Refining a nanobody against an M48 family metallopeptidase

The target is an M48 family metallopeptidase from Gammaproteobacteria, and the sequence used here may be a single domain of it. The site considered is a surface of helices, strands and loops, with a mix of nonpolar and charged side chains. The binder is a nanobody of 126 residues, with three variable loops, CDR1 to CDR3, on a supporting framework.

Target sequence: MSGRVADYQSRMEVAPAGVKVQDLGYRWGSCGKGDWLYFHWKTILLPARIAEYVVVHEIAHLHEPHHTPAFWLRVERAMPDYYQRKTWLAEHGIDVEGI

Starting nanobody: QVQLQESGGGLVQAGGSLTLSCAVSGLTDNIIMMGWFRQAPGKEREFVAAISSSGGDTYYTDSVKGRFTISRDNAKNTVFLQMNSLKPEDTAVYYCAAQFLLVSARLRLRALEPYWGQGTQVTVSS

Folding the sequences together gives this model.
């Protein structure tokens, strides 16, 4: 059954138990217990393509709780240009946080 | 397809009050946050207020704290901005914004494209 091998390669299909928006201090997102995703409320102030990166980053934590090579591979598979977006956030996130 | 429709703008004297409304139609089940932004002539669009879909956590820019209140009617997918003690510097076009999250990994990229309304004018006279 070749479909079983394809299913393991298709590990992008994941759903969190729920999503919450709150004040996360200096973090843009978090993956908590029970597969809940949390997003910092200022995420709505980010450019859409940057906010997408935050979402993909936290979804990847549903499979990889730590920032290992496997984690970044999942992010890259979902978002090949993730490094540019991550860099933008590192350089400009402080400007948004100053609100 | 999502559409946002603002209403409630108008002309008011300083010290007065207005309530803005934003009705959201279309695929509304995945809204995670809604907010209000404003743009005065010759200025960049600035954040005013935001409300989470999950529990009514509210956030405000410093210049409106204590004067403006954001709220949501979950049954109608409508967000309100109650504006009290209005000042001439509150004069602007007010925009509603909605942020969505699609929980399916197949469609994840649509989760954070903010949708914008067309804006409603608020003019505060001396």
């Amino acid at each position: 059954m070749s479909g079983r091998v394809a299913d393991y390669q298709s590990r992008m299909e994941v759903a969190p138990a729920g999503v919450k928006v709150q004040d996360l201090g200096y973090r843009w997102g978090s993956c908590g217990k029970g597969d809940w995703l949390y997003f910092h409320w200022k995420t709505i102030l980010l450019p859409a393509r940057i906010a997408e990166y935050v979402v993909v980053h936290e979804i990847a934590h549903l499979h990889e709780p730590h920032h290992t090579p496997a984690f970044w591979l999942r992010v890259e598979r979902a978002m090949p240009d993730y490094y540019q977006r991550k860099t933008w956030l590192a350089e400009h996130g402080i400007d948004v946080e100053g609100i | 397809q999502v559409q946002l429709q603002e209403s409630g703008g108008g002309l008011v004297q300083a010290g007065g009050s207005l309530t803005l409304s934003c009705a959201v139609s279309g695929l509304t089940d995945n809204i995670i946050m809604m907010g209000w932004f404003r743009q005065a002539p010759g200025k960049e669009r600035e954040f005013v207020a935001a409300i989470s879909s999950s529990g009514g956590d509210t956030y405000y820019t410093d210049s409106v704290k204590g004067r403006f209140t954001i709220s949501r009617d979950n049954a109608k997918n409508t967000v309100f901005l109650q504006m009290n003690s209005l000042k001439p510097e509150d004069t602007a076009v007010y925009y509603c914004a909605a942020q969505f999250l699609l929980v399916s990994a197949r469609l994840r990229l649509r989760a954070l494209e903010p949708y914008w309304g067309q804006g409603t004018q608020v003019t505060v006279s001396s």

All structures and effects on binding described here are computed, not measured. Residues are numbered sequentially along each chain, not by an antibody convention. Every replacement is made in the nanobody, and each mutant is built from and compared with the best design so far, called the incumbent. The first incumbent is the starting nanobody, which has no reliably modelled position on the target.

The first mutant, L109V in CDR3, leaves predicted binding essentially unchanged. Valine is a shorter nonpolar side chain than leucine, and neither version settles convincingly on the target, so there are no contacts to interpret. The incumbent stays.

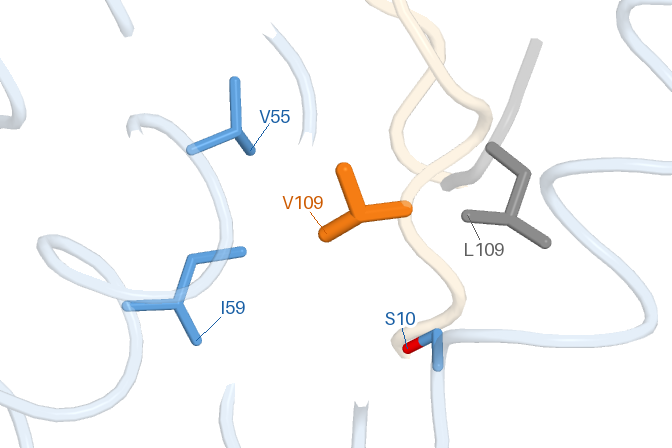
L109V near target S10, V55 and I59, with the old binder laid onto the new pose; in close-ups the old side chain is gray, the new one orange and target residues blue. In every panel, a dashed line is a polar contact in that particular model; the text goes by what most predictions agree on, which may be fewer bonds.

I32F/A105Y/L109Y gives a predicted loss. It adds aromatic rings to CDR1 and CDR3, but the placement of the nanobody remains uncertain and offers no explanation. All three replacements are dropped.

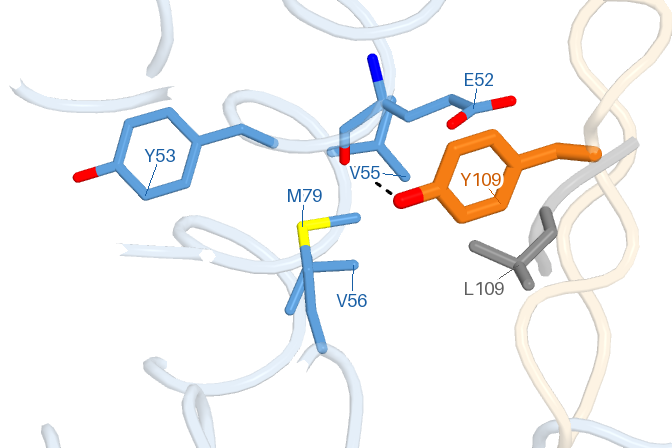
L109Y with target E52, Y53, V55, V56 and M79.

P114R, in CDR3, brings a large predicted gain. With proline there was no dependable pose; now binder R114 hydrogen-bonds to the backbone of target T43, I44 and L46 and lies against I44 and A48. Backbone carbonyls at the end of a helix often lack partners, and arginine has the reach and the donors to serve several at once, which proline cannot do. This probably anchors the nanobody. The mutant becomes the incumbent.

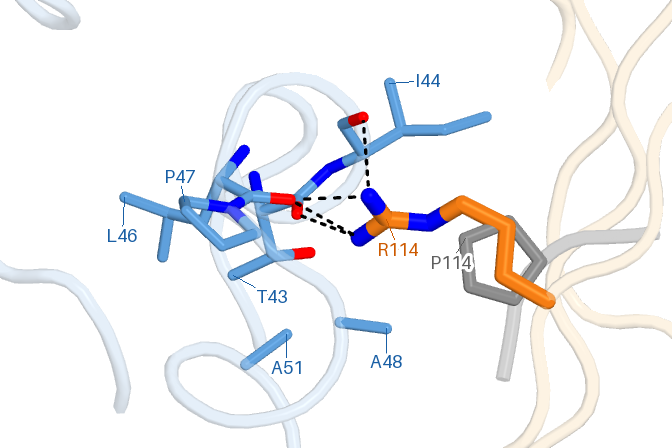
P114R with target T43, I44, L46, P47, A48 and A51.

R110Y, also in CDR3, yields a predicted gain. The arginine formed a salt bridge with target E52, whereas the tyrosine rests against E52, V56 and I59. The nanobody shifts, bringing its framework F47 onto target I99, while its F37 leaves target I44 and its A111 and L112 leave target V55. Covering nonpolar helix surface with a ring may be worth more than the salt bridge, although the movement could also contribute. R110Y is carried forward.

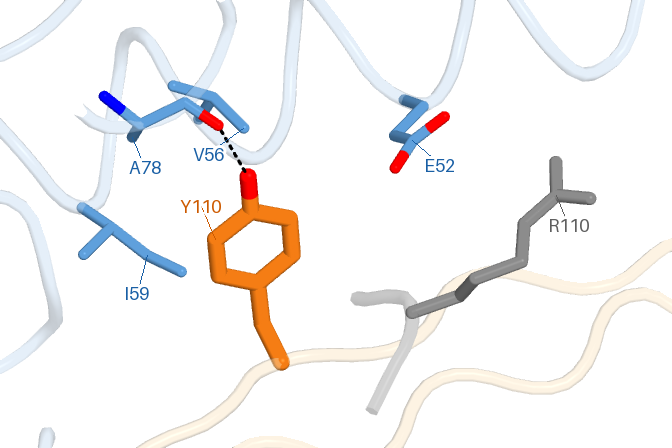
R110Y with target E52, V56, I59 and A78, the old binder laid onto the new pose.

With S52T/V103Y/R114V the result is a predicted loss. In CDR2, T52 touches target V21 as the serine did. In CDR3, Y103 trades valine's contacts with target M12 and P16 for a hydrogen bond and packing with E13. V114 still meets target I44, but its side chain cannot form hydrogen bonds, and in the altered pose binder Y110 leaves target E52 and V56. The missing arginine is a plausible cause, though the three replacements cannot be separated. None is kept.

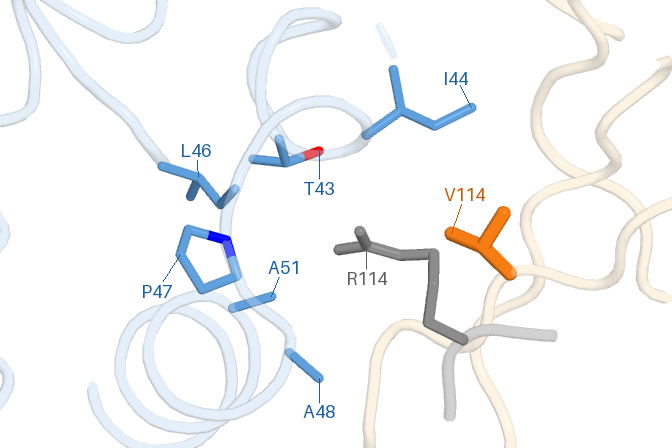
R114V with target T43, I44, L46, P47, A48 and A51.

L109R on its own produces a predicted loss. The leucine only grazed target M12, and the arginine finds no lasting partner. So small a change in contacts does little to explain the result, and the incumbent stands.

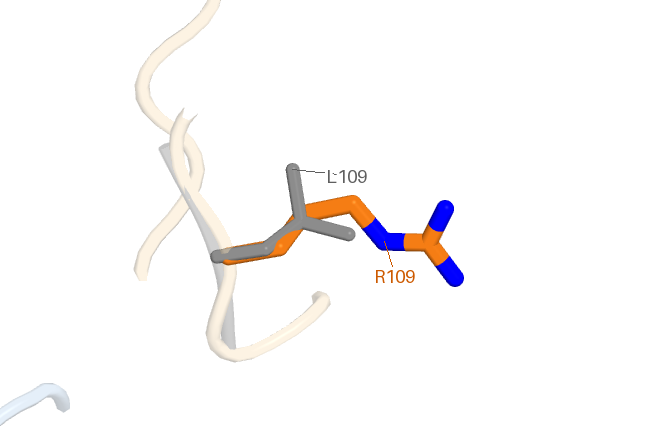
L109R, with no target residue close enough to be drawn.

N30L/G55D/L109R leads to a large predicted loss. Position 30 in CDR1 has no stable contact before or after, D55 in CDR2 just brushes target K20, and R109 now lies against target Y8. The nanobody moves, gaining some contacts but pulling its V103 off target P16, its Y110 off E52 and its L112 off A48. Glycine allows backbone shapes that aspartate adopts less easily, so strain in CDR2 is possible but unproven. The mutant is discarded.

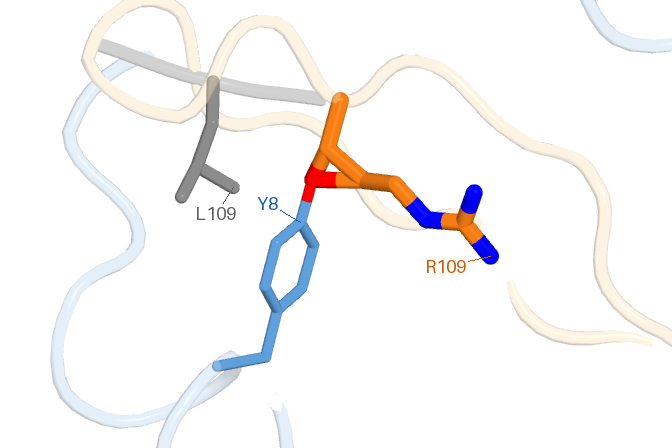
L109R beside target Y8, the old binder laid onto the new pose.

For M34D/L101F/L109R, the outcome is a predicted gain. In CDR1, D34 only skims target I44, as the methionine did. In CDR3, L101 contacted target V19, F39 and V55; F101 keeps V19 and F39, gives up V55 and adds P16 and L37, a nonpolar patch well suited to a broad ring. R109 now lies along target V56 and hydrogen-bonds to the backbone of A78, despite the like charge of target R85 nearby.

The pose changes too. Binder R106 forms a salt bridge with target E52, binder L107 packs against that same glutamate, and binder I32 reaches target V19, while binder V103 and Y110 give up earlier contacts. Since L109R alone was unfavorable, its surroundings seem to matter, but no single replacement can be given the credit. All three enter the new incumbent.

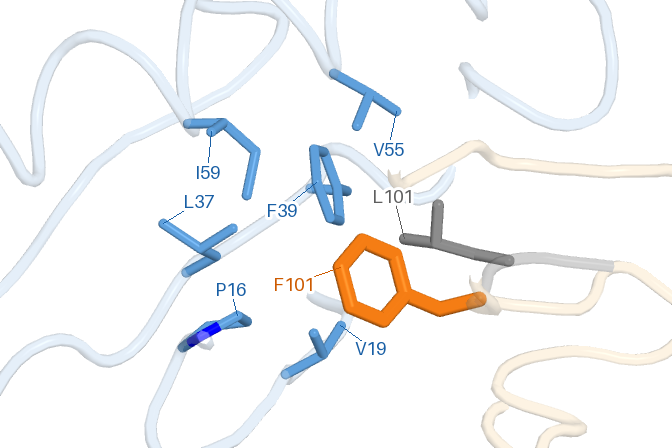
L101F with target P16, V19, L37, F39, V55 and I59.

L112I, in CDR3, causes a large predicted loss. The leucine nestles among target F39, T43, A51 and V55, while the isoleucine reaches only E52 and V55. The nanobody shifts, breaking the salt bridge from its R106 and taking its F101 off target F39. The two side chains have the same size, but isoleucine branches nearer the backbone, which suggests that this pocket selects for shape. Leucine stays.

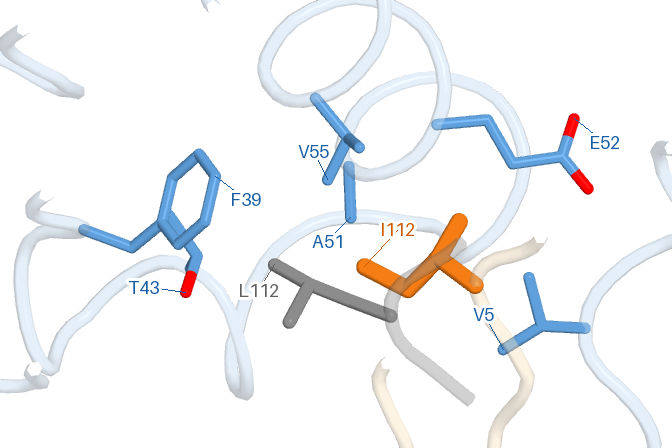
L112I with target V5, F39, T43, A51, E52 and V55.

L112M also comes out as a predicted loss, though a milder one. Of leucine's partners, methionine retains only target V55, and in the shifted pose binder R106 and L107 again leave target E52. A flexible, unbranched chain may adapt better than isoleucine without filling the pocket as leucine does. It is not adopted.

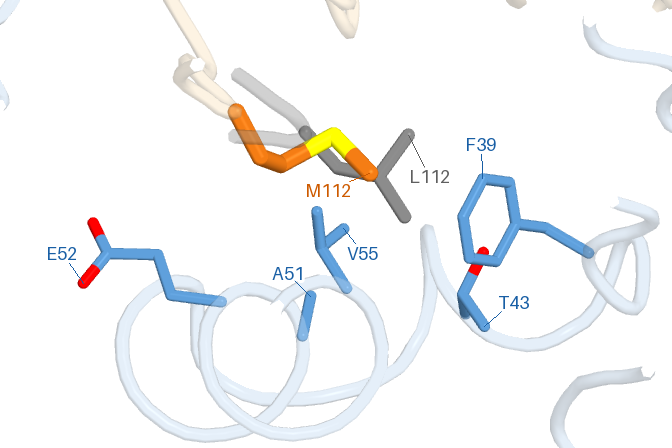
L112M with target F39, T43, A51, E52 and V55.

A50L, in CDR2, registers a predicted loss. The alanine hardly reaches target W41, and the leucine presses against both W41 and I44. Yet the pose moves, costing the contact of binder F101 with target F39 and those of binder R106 and L107 with target E52. The added bulk probably pushes the nanobody out of its better fit, showing how a local contact can be paid for elsewhere. Alanine is retained.

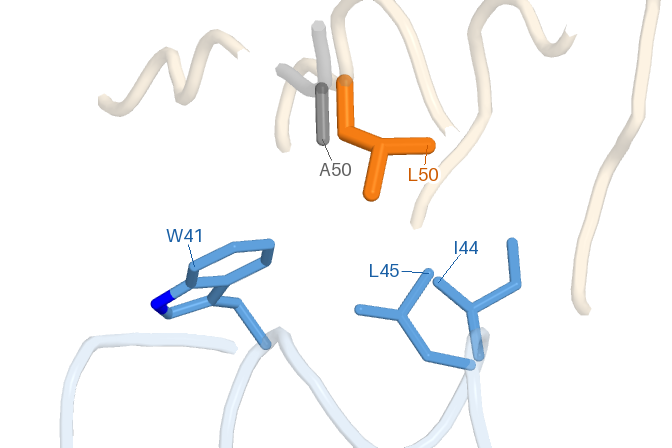
A50L with target W41, I44 and L45.

A large predicted loss follows L112D. Leucine's packing with target F39, T43, A51 and V55 gives way to a complex with no reliable arrangement. Aspartate would bring a negative charge into a mostly nonpolar pocket near target E52, a likely reason for the result. The incumbent is unchanged.

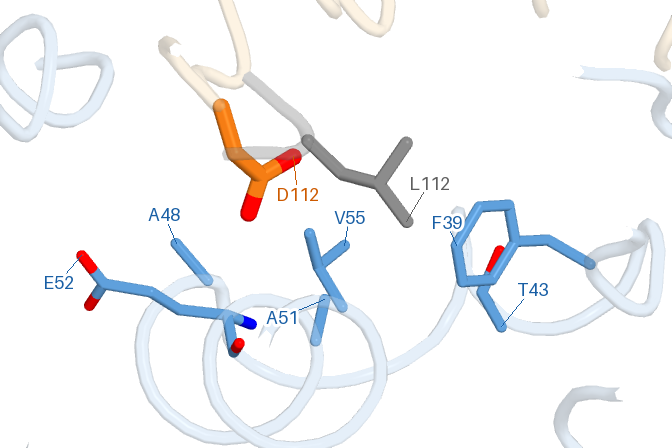
L112D with target F39, T43, A48, A51, E52 and V55.

M33L, in CDR1, is neutral in the prediction. Methionine touches target V21, W41 and I44, and leucine keeps W41 and I44. Either nonpolar side chain appears adequate, and the reach to V21 seems dispensable. With no advantage to the replacement, M33 remains.

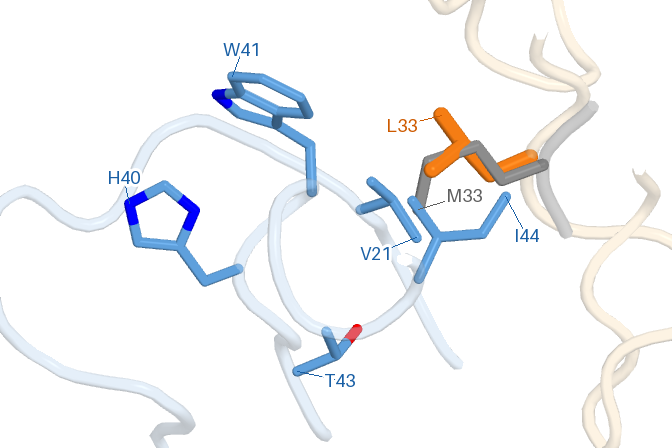
M33L with target V21, H40, W41, T43 and I44.

The CDR3 mutant Q99N/R109Y/R114W suffers a large predicted loss. In the incumbent, Q99 hydrogen-bonds to target T43, R109 to the backbone of target A78, and R114 to the backbone of target I44 and L46. The mutant cannot be placed with any assurance. Asparagine is shorter than glutamine, and neither ring reproduces arginine's array of donors, so any of these bonds may be at fault. All three replacements are rejected.

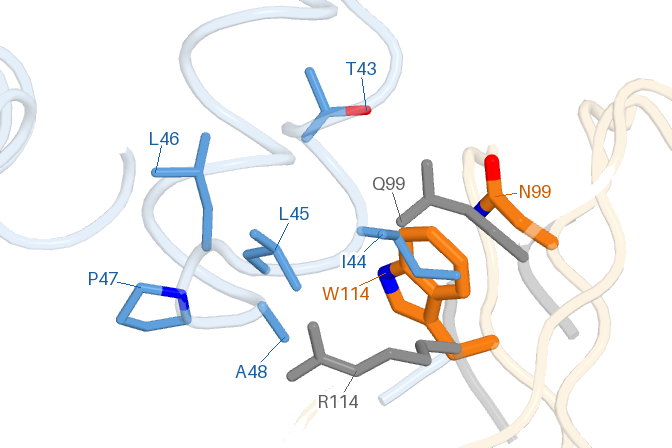
R114W and Q99N with target T43, I44, L45, L46, P47 and A48.

R114E alone incurs a large predicted loss. Arginine's bonds to the backbone of target I44 and L46 disappear, and glutamate scarcely meets I44. As the nanobody shifts, its Q99 loses the hydrogen bond to target T43, its F101 leaves target F39 and its R106 salt bridge breaks. A carboxylate cannot donate to backbone carbonyls and is likely repelled by them. Arginine stays.

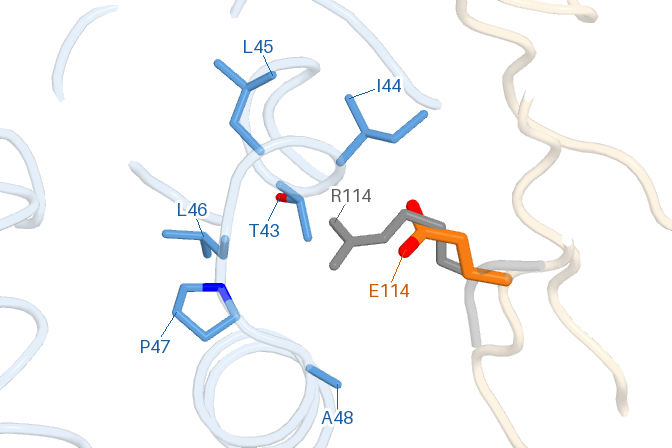
R114E with target T43, I44, L45, L46, P47 and A48.

I32F/Y59L/L112A shows a large predicted loss and leaves no trustworthy pose. It alters three packing residues: binder I32 on target V19 and V21, binder Y59 of CDR2 on target W41, and binder L112 in its pocket. Alanine would leave that pocket underfilled, consistent with the other results at 112, but the other replacements may share the blame. The mutant is set aside.

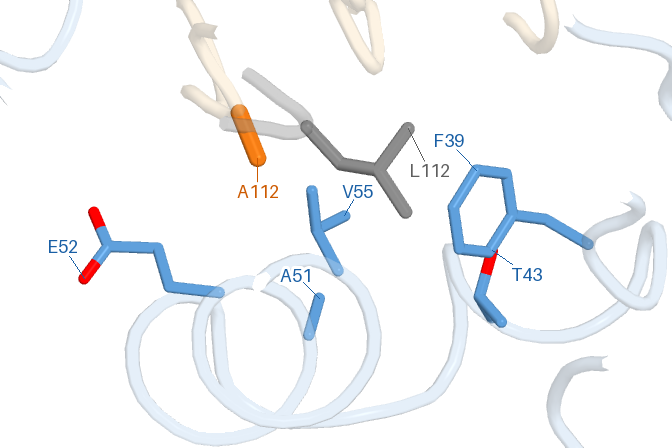
L112A with target F39, T43, A51, E52 and V55.

R114D results in a large predicted loss. Like glutamate, aspartate makes only glancing contact with target I44 and none of arginine's backbone hydrogen bonds. Elsewhere, binder L112 loses target T43. That so much is forfeited with little other rearrangement supports the idea that the chemistry at 114 matters directly. The incumbent holds.

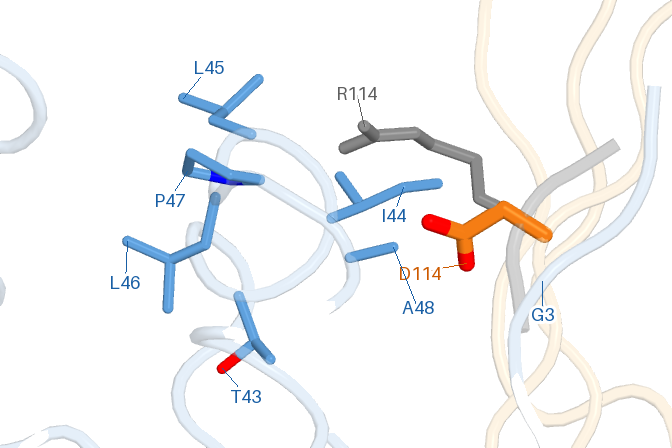
R114D with target G3, T43, I44, L45, L46, P47 and A48.

From Y59D comes a large predicted loss. The tyrosine lies against target W41, and with aspartate the nanobody has no well-defined placement. Swapping a ring for a short charged group probably removes useful cover from the tryptophan, and might also bring repulsion from target D23. Tyrosine is kept.

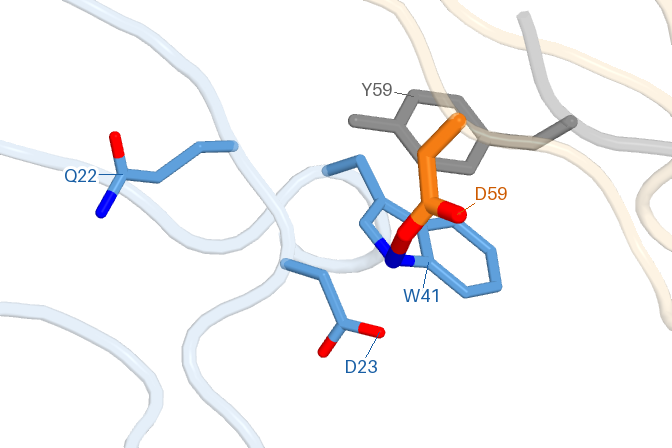
Y59D with target Q22, D23 and W41.

N30S makes no appreciable difference to predicted binding. Neither side chain maintains contact with the target, as might be expected of a conservative exchange at the edge of CDR1. The incumbent is retained.

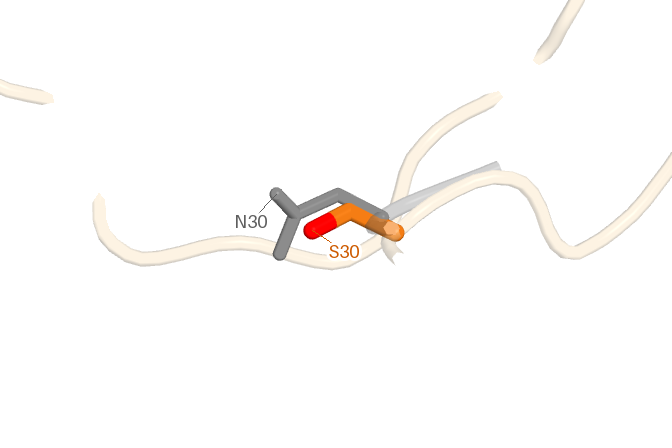
N30S, with no target residue close enough to be drawn.

The best design overall is the starting nanobody with M34D/L101F/L109R/R110Y/P114R. It represents a large predicted gain over the start, and its interface is modelled with confidence.

Final nanobody: QVQLQESGGGLVQAGGSLTLSCAVSGLTDNIIMDGWFRQAPGKEREFVAAISSSGGDTYYTDSVKGRFTISRDNAKNTVFLQMNSLKPEDTAVYYCAAQFFLVSARLRRYALERYWGQGTQVTVSS

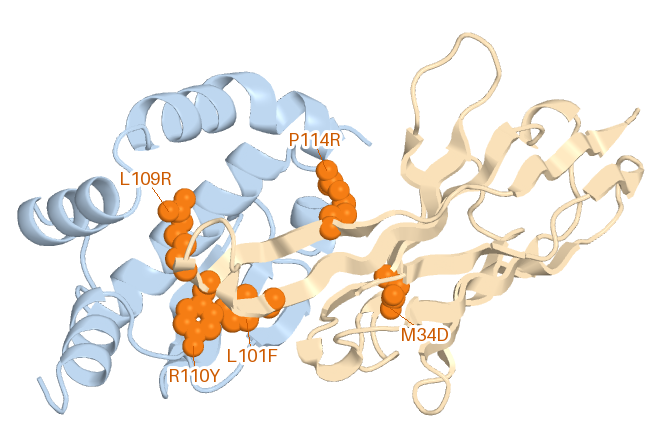
The whole final complex, with the target pale blue, the binder pale orange and side chains that differ from the start as orange spheres.

The predictions favor a binder that combines closely fitted nonpolar side chains with hydrogen bonds to the target's backbone. The clearest preferences are in CDR3: arginine at 114, donating to the backbone of target I44 and L46, and leucine at 112, filling the pocket of target F39, T43, A51 and V55. Tyrosine is favored at binder position 110, which ends up against target E13, A15, P16 and I59, and at binder position 59, against target W41. Binder I32, M33, F37 and F47 extend the nonpolar cover over the target's V19, V21, W41, I44 and L45, with leucine an acceptable alternative at 33.

The favored pose also has binder F101 on the patch around target L37 and F39, binder R109 bonded to the backbone of target A78, binder Q99 bonded to target T43, and binder R106 and L107 at target E52, although the individual worth of these contacts is not established. The predictions argue against acidic side chains at binder positions 59, 112 and 114, against even similar substitutes for leucine at 112, and against the bulk of leucine in place of the small alanine at 50.